# Side-chain replacements in a nanobody designed against a Leucobacter OB domain

## The starting design

The target was a transport-associated OB type 2 domain-containing protein from a Leucobacter species, and the binder was a 124-residue nanobody.

Target sequence: MATFAGDGNLFPVTHARPGSGGTVVATPIGNFESTMQVDSPSTVLVRPEDVQIVERHAGIESRVRSTFYYGATLEVELELGEVVVHATTAGTRAEQIAAGDLVGIRVAPDNVILLSGEGS

Starting nanobody: DVQLVESGGGLVHPGGSLRLSCAASGRTSDLLSAGWFRQAPGKDREFVAAIYFIGSKTYYADSVQGRFTISRDNDKNSVYLQMNSLKPEDTAVYYCAADYFESIAEDPGEIEYWGRGTQVTVSS

Backbone model:
């Protein structure tokens, strides 16, 4: 189960393996690839501005729960089953993203941060 | 660990149908994908179908597209393969597979768990 900890989306890592460009992790919302080389990651951290909202089939499918328009930015809450993911995108997208929409989310490997559970 | 047990194989005439079941037991809550592979005598094991649990996305080999359907029952920790319009070339041992990653269709060499297989024979 993922949580929002004020500074990013947190997803527990269930399994990890080496990948060709870093580390591949399994989480309750799917796989992530990260460019970090971490042997025993316990948590994925993804900042809201690093969550890309794409066409629903081009990423992990999710439902828009709510949007909050702040002018230059639009904050979006996305449901993936029991998990809520927070994204921040350009405010100009407010006309294209509405509550109830099905969208995809994608995170570039450089923006997938892997954390170890003991602060190492 | 996870144990996978297949059932539902048998002998059927061409054009017939069979439904394979794969029951998972053990540490199943972290599994994110399951699928079916098959191996005919003298041939390599080949991909048949996969289901990724998040979003219930399905993938099929070209040779079975439109004839076979993979599905999942979360409550029973089971995955099914409905095989319709069976042909003699579908004759094989069918293996259930499961993995912690959504990679069965893309990275079959990384698959963590395999069942022991069930025989399907299609003959006139």
């Amino acid at each position: 189960m993922a949580t929002f900890a004020g500074d990013g989306n947190l997803f527990p890592v269930t399994h990890a393996r080496p990948g060709s460009g870093g580390t591949v992790v399994a989480t309750p919302i799917g796989n992530f690839e990260s460019t970090m080389q971490v042997d025993s990651p316990s948590t994925v951290l993804v900042r809201p501005e690093d969550v890309q909202i794409v066409e629903r089939h081009a990423g992990i499918e999710s439902r828009v729960r709510s949007t909050f328009y702040y002018g230059a930015t639009l904050e979006v809450e996305l449901e993936l089953g029991e998990v809520v993911v927070h994204a921040t995108t350009a405010g100009t997208r407010a006309e294209q993203i509405a509550a109830g929409d099905l969208v995809g989310i994608r995170v570039a490997p450089d923006n997938v941060i892997l954390l170890s559970g003991e602060g190492s | 660990d996870v144990q996978l047990v297949e059932s539902g194989g048998g002998l059927v005439h061409p054009g017939g149908s069979l439904r394979l079941s794969c029951a998972a037991s053990g540490r199943t809550s972290d599994l994110l994908s399951a699928g079916w592979f098959r191996q005919a005598p003298g041939k390599d094991r080949e991909f048949v179908a996969a289901i990724y649990f998040i979003g219930s996305k399905t993938y099929y080999a070209d040779s079975v597209q439109g004839r076979f359907t993979i599905s999942r029952d979360n409550d029973k920790n089971s995955v099914y393969l409905q095989m319709n319009s069976l042909k003699p070339e579908d004759t094989a041992v069918y293996y259930c597979a499961a993995d912690y990653f959504e990679s069965i269709a893309e990275d079959p060499g990384e698959i963590e768990y395999w069942g022991r297989g069930t025989q399907v024979t299609v003959s006139s």

Nothing here was measured: the structures were predicted, and each change was judged by the computed quality of the interface. Residues are numbered sequentially along each chain, without an antibody numbering scheme.

The nanobody sat against target strands and neighbouring loops, mainly through CDR3. Its Phe101 lay across the target's His15, Ala16, Arg17, Val24, Val25, Ala26 and Asn31. Beside it, Tyr100 rested on His15, and the backbone of Glu102 hydrogen-bonded to Asn31. The binder's Asp107 and Glu110 formed salt bridges with Arg17. From CDR1, Asp30 touched the target's Thr14 and His15 and Leu32 touched its Gly30, while Ile54 of CDR2 met its Ile29.

Every replacement was made in the nanobody, and each variant was built on and compared with the best design so far, called the template.

## Ile54Phe and Phe101Trp

The variant combining Ile54Phe in CDR2 with Phe101Trp in CDR3 was predicted to bind much worse, and it had no reliable placement on the target. Both side chains grew, one at the target's Ile29 and the other on the patch around Val24 and Ala26. Either may have been too bulky.

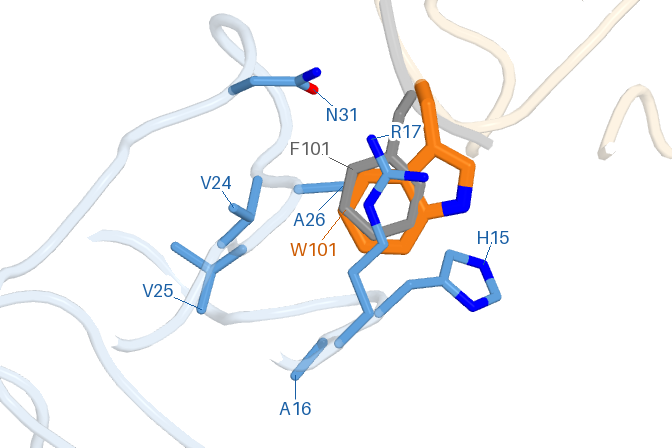
Phe101Trp beside target residues His15 to Arg17, Val24 to Ala26 and Asn31, with the old side chain gray, the new one orange and the target's residues blue. These views use one predicted model apiece and draw its polar contacts as dashes; the text counts only contacts that most of the models share.

## Arg27His and Phe101Ser

Arg27His with Phe101Ser gave a far poorer predicted binder, with no dependable pose. Arg27 in CDR1 had made no lasting contact, whereas Phe101 had covered the centre of the site. Trading that ring for a small polar group was the likelier cause, although the replacements were not separated.

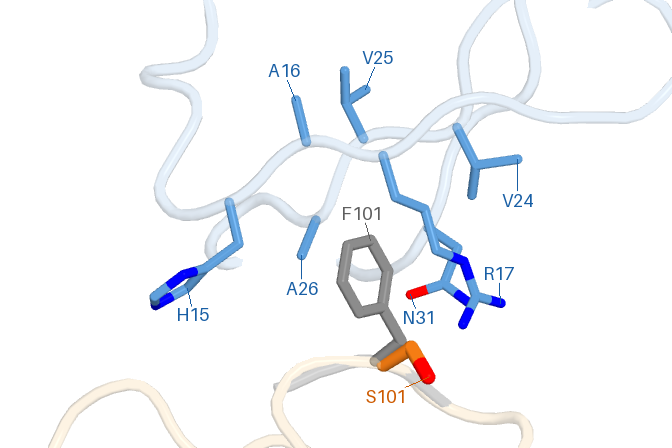
Phe101Ser laid onto the template's pose, near target residues His15 to Arg17, Val24 to Ala26 and Asn31.

## Tyr100Pro and Ser103Ala

Together, the CDR3 replacements Tyr100Pro and Ser103Ala came out far behind in the prediction, leaving the binding mode uncertain. Proline removed the ring that had rested on the target's His15, and it also restricts the backbone and lacks an amide hydrogen. Ser103 had only grazed the target's Arg17, so position 100 seemed the more probable source of trouble.

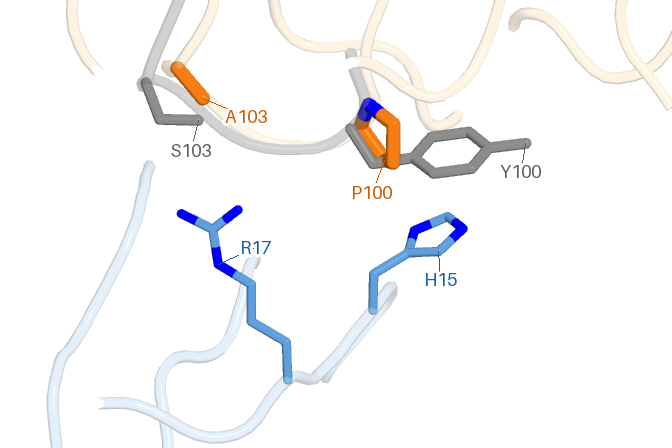
Tyr100Pro and Ser103Ala with the target's His15 and Arg17.

## Ser33Ala

Ser33Ala in CDR1 produced a better predicted binder and became the template. Neither serine nor alanine made steady contact with the target. New hydrogen bonds appeared elsewhere, from the binder's Tyr100 backbone to the target's Asn31 and from Ser103 to Arg17. Removing the hydroxyl may have let the neighbouring CDR3 settle differently.

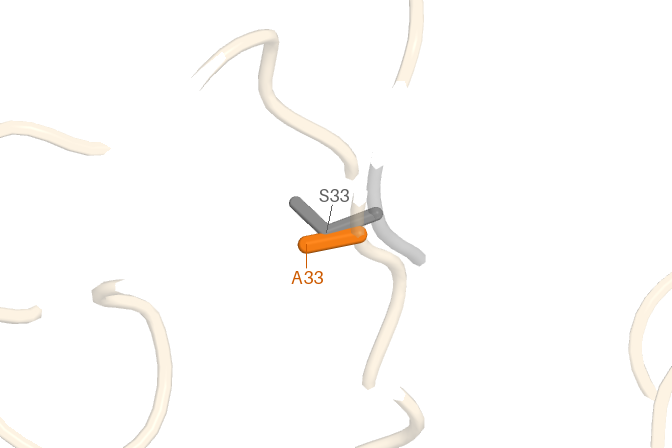
Ser33Ala, with no target residue close enough to be drawn.

## Asp30Leu

Asp30Leu in CDR1 was predicted to weaken binding greatly, and no convincing pose remained. In the template, Asp30 lay against the target's Thr14 and His15 and hydrogen-bonded to the histidine. Leucine has a similar branched shape but cannot make that bond, which suggested that this polar edge needed a polar partner.

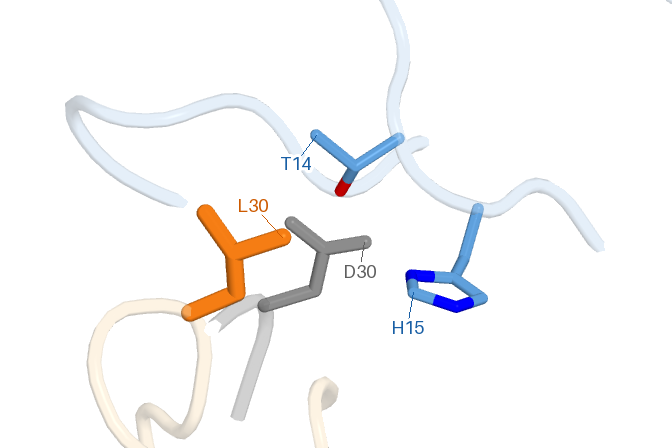
Asp30Leu next to the target's Thr14 and His15.

## Glu110Asp

With Glu110Asp in CDR3, predicted binding was essentially unchanged, and the template was kept. The shorter aspartate still formed a salt bridge with the target's Arg17. Both side chains were apparently long enough to bring a carboxylate to the flexible arginine.

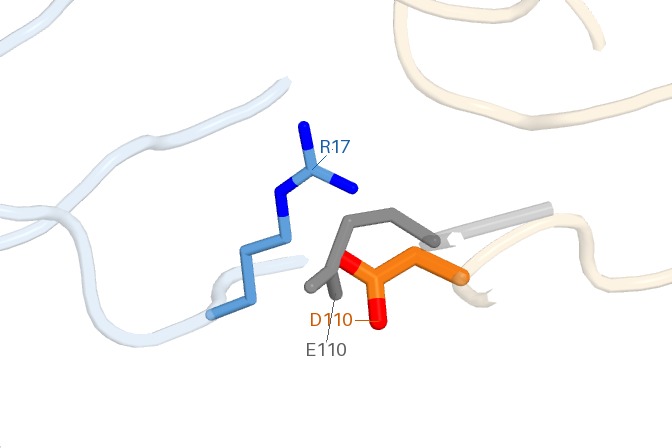
Glu110Asp and the target's Arg17.

## Asp99Asn

The CDR3 variant Asp99Asn was a poorer predicted binder. Position 99 had no steady target contact in either form, yet the binder's Leu32 lost its contact with the target's Gly30. The hydrogen bonds from the Tyr100 backbone to Asn31 and from Ser103 to Arg17 also disappeared. The carboxylate may have helped to hold the loops in shape.

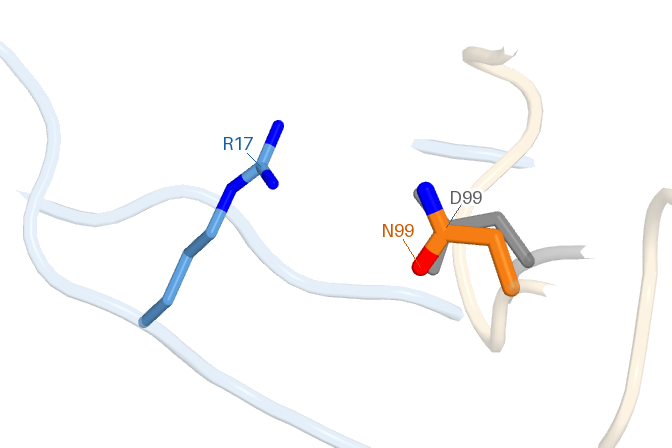
Asp99Asn with the target's Arg17.

## Glu102Gly

Glu102Gly in CDR3 fell far behind in the prediction and could not be placed with confidence. Glu102 had hydrogen-bonded to the target's Asn31 through its backbone, which glycine could in principle also do. Glycine's extra flexibility may, however, have loosened the stretch that presented that backbone and the adjacent Phe101.

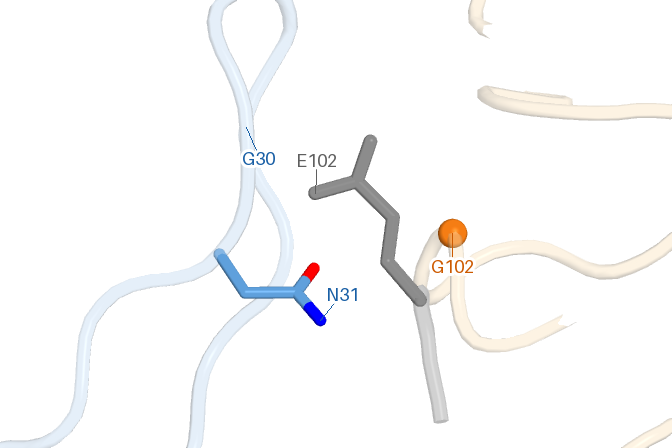
Glu102Gly near the target's Gly30 and Asn31.

## Tyr100Leu and Ser103Asp

Pairing Tyr100Leu with Ser103Asp was predicted to make binding much worse, and the complex had no trustworthy arrangement. In the template, Tyr100 lay on the target's His15 and bonded to Asn31 through its backbone, while Ser103 hydrogen-bonded to Arg17. Aspartate is a natural partner for arginine, so losing the flat aromatic ring was the more plausible, though unproven, explanation.

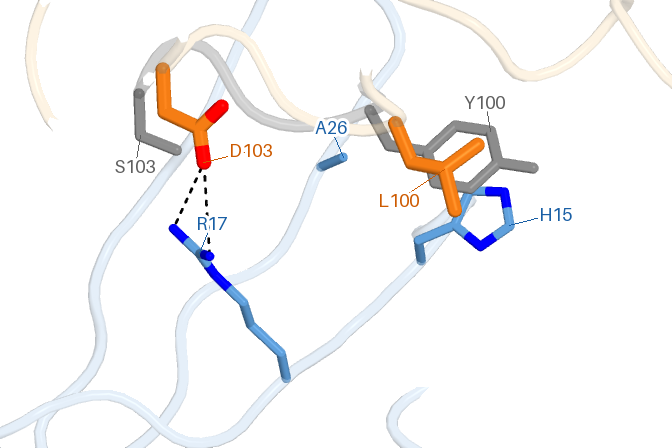
Tyr100Leu and Ser103Asp with the target's His15, Arg17 and Ala26.

## Asp99Lys and Phe101Leu

A much poorer predicted binder, again lacking a settled pose, resulted from Asp99Lys with Phe101Leu. Lysine reversed a charge whose simple removal had already been unfavourable. Leucine stayed hydrophobic but offered less surface than phenylalanine to the target's strands. Either replacement could have been responsible.

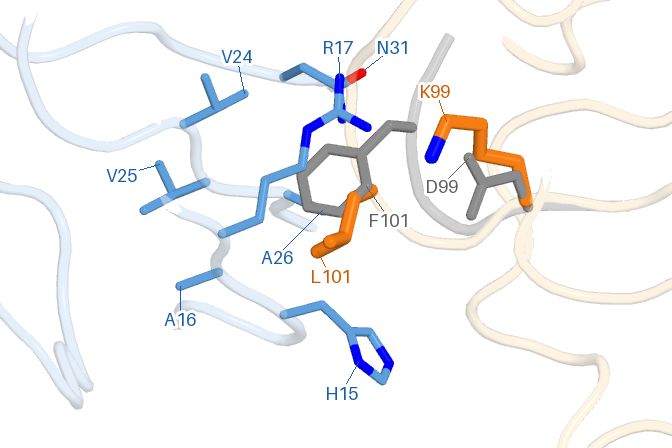
Phe101Leu and Asp99Lys laid onto the template's pose, near target residues His15 to Arg17, Val24 to Ala26 and Asn31.

## Asp30Ser and Ile54Tyr

The variant carrying Asp30Ser and Ile54Tyr came out far behind in the prediction, with its position on the target unresolved. Serine is polar but shorter than aspartate and uncharged, so it may not have sustained the bond to the target's His15. Tyrosine put a large ring where isoleucine had met the target's Ile29. Their separate effects were unknown.

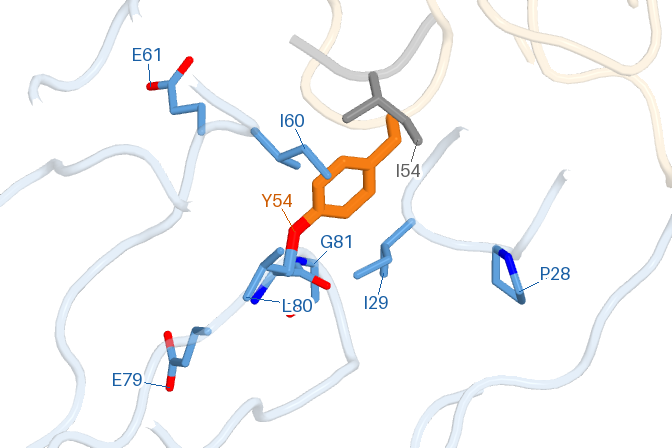
Ile54Tyr near target residues Pro28, Ile29, Ile60, Glu61 and Glu79 to Gly81.

## Ser103Asp and Asp107Asn

Ser103Asp with Asp107Asn, both in CDR3, was predicted to strengthen binding greatly, and this variant became the template. At position 103, the hydrogen bond to the target's Arg17 became a salt bridge. Asp107 had only brushed Arg17 in the preceding template, and asparagine did the same. The binder's Glu102 also gained a hydrogen bond to the backbone of the target's Asn31.

In effect, a negative charge moved to a position in closer contact with the arginine, although neither replacement could be credited alone. The result also pointed further toward Tyr100Leu as the problem in the earlier variant containing Asp103.

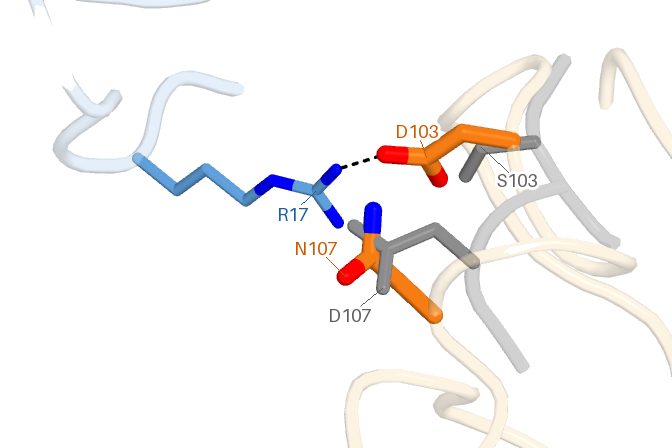
Ser103Asp and Asp107Asn with the target's Arg17.

## Glu102Met

Glu102Met left the prediction about level, so the template stayed. Methionine gave up the glutamate side chain's packing and hydrogen bond with the target's Asn31, but kept the bond made by its own backbone. It leaned on the target's Gly30 instead, and the binder's Phe101 picked up contact with Asn31. Given the glycine result, a side chain that supported the backbone seemed to matter more here than charge.

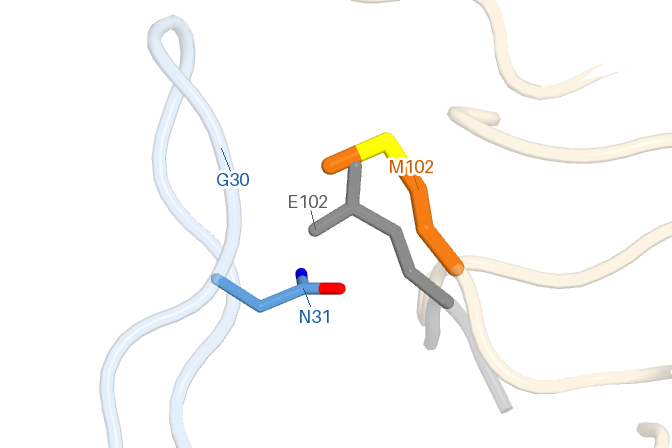
Glu102Met beside the target's Gly30 and Asn31.

## Leu32Asp and Glu102Asp

Leu32Asp in CDR1 combined with Glu102Asp was predicted to bind far worse. Position 32 exchanged nonpolar packing on the target's Gly30 for a hydrogen bond to Asn31. Asp102 still touched Asn31 and bonded to it through its backbone, but no longer reached that residue's main chain with its carboxylate. The binder's Tyr100 also lost its backbone bond to Asn31. Since methionine had done without the side-chain bond at 102, the new charge at 32 was a reasonable suspect, though the shorter Asp102 may have contributed.

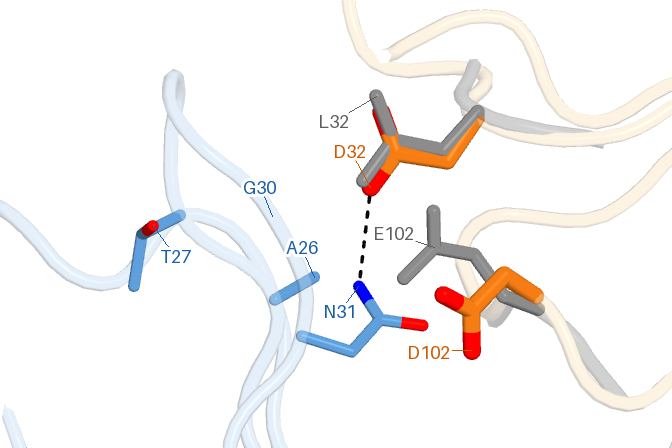
Glu102Asp and Leu32Asp with the target's Ala26, Thr27, Gly30 and Asn31.

## Tyr100Arg

On its own, Tyr100Arg made a much poorer predicted binder that had no well-defined pose. It replaced the ring on the target's His15 with a flexible, positive side chain, on a face that already carried Arg17. Proline and leucine had also fared badly here in paired variants, so loss of the aromatic ring was an explanation that fitted all three.

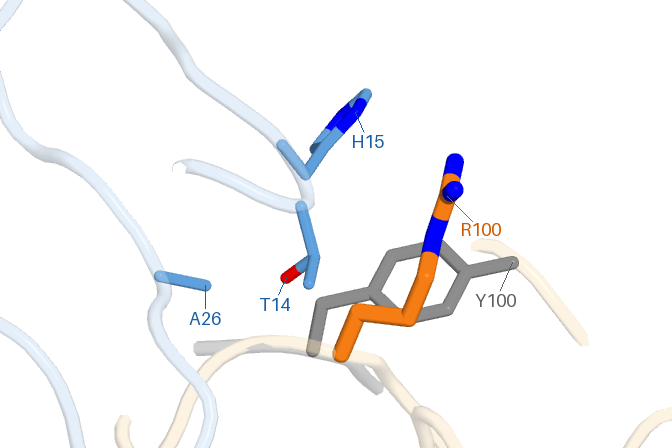
Tyr100Arg near the target's Thr14, His15 and Ala26.

## The final design

The best design carried Ser33Ala, Ser103Asp and Asp107Asn.

Final nanobody: DVQLVESGGGLVHPGGSLRLSCAASGRTSDLLAAGWFRQAPGKDREFVAAIYFIGSKTYYADSVQGRFTISRDNDKNSVYLQMNSLKPEDTAVYYCAADYFEDIAENPGEIEYWGRGTQVTVSS

It was predicted to bind far better than the starting design, with moderate confidence in the modelled interface. The binder's Tyr100 to Asp103 formed the core of the contact, while Glu110 rested against the target's Arg17 and Lys57 in CDR2 hydrogen-bonded to the backbone of the target's Gly59.

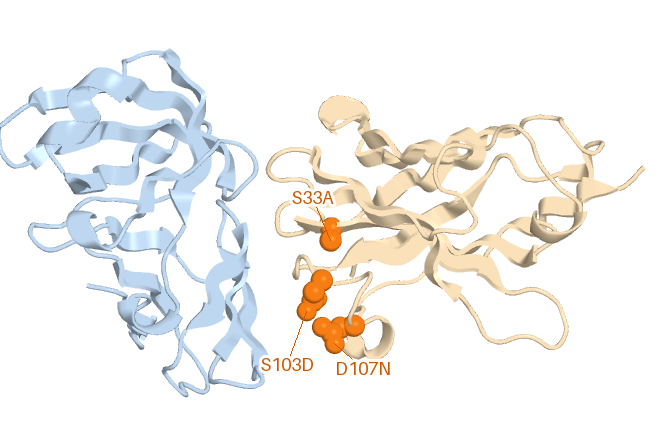
The final complex, with the target pale blue, the binder pale orange and the side chains that differ from the start as orange spheres.

## What this target wants from a binder

The predictions favoured an aromatic pair in CDR3: Tyr100 on the target's His15, and Phe101 across the strands at His15 to Arg17 and Val24 to Ala26. Every variant that altered either fell far behind, although Phe101 was never changed alone. They also favoured backbone hydrogen bonds from binder positions 100 and 102 to the target's Asn31, with glutamate or methionine at 102 rather than glycine.

The target's Arg17 was best served by the design with Asp103 and a neutral Asn107, while either acidic residue suited position 110. Around this core, the predictions preferred Asp30 by the target's His15, and Ala33 and Asp99 in apparently supporting roles. Nonpolar Leu32 and Ile54 against the target's Gly30 and Ile29 also looked worth keeping, on evidence from paired replacements only.

The changes to avoid, by these predictions, were losing or resizing the central rings, putting leucine at 30 and removing the negative charge at 99. Less certainly, so were a charge at 32 and an aromatic ring at 54.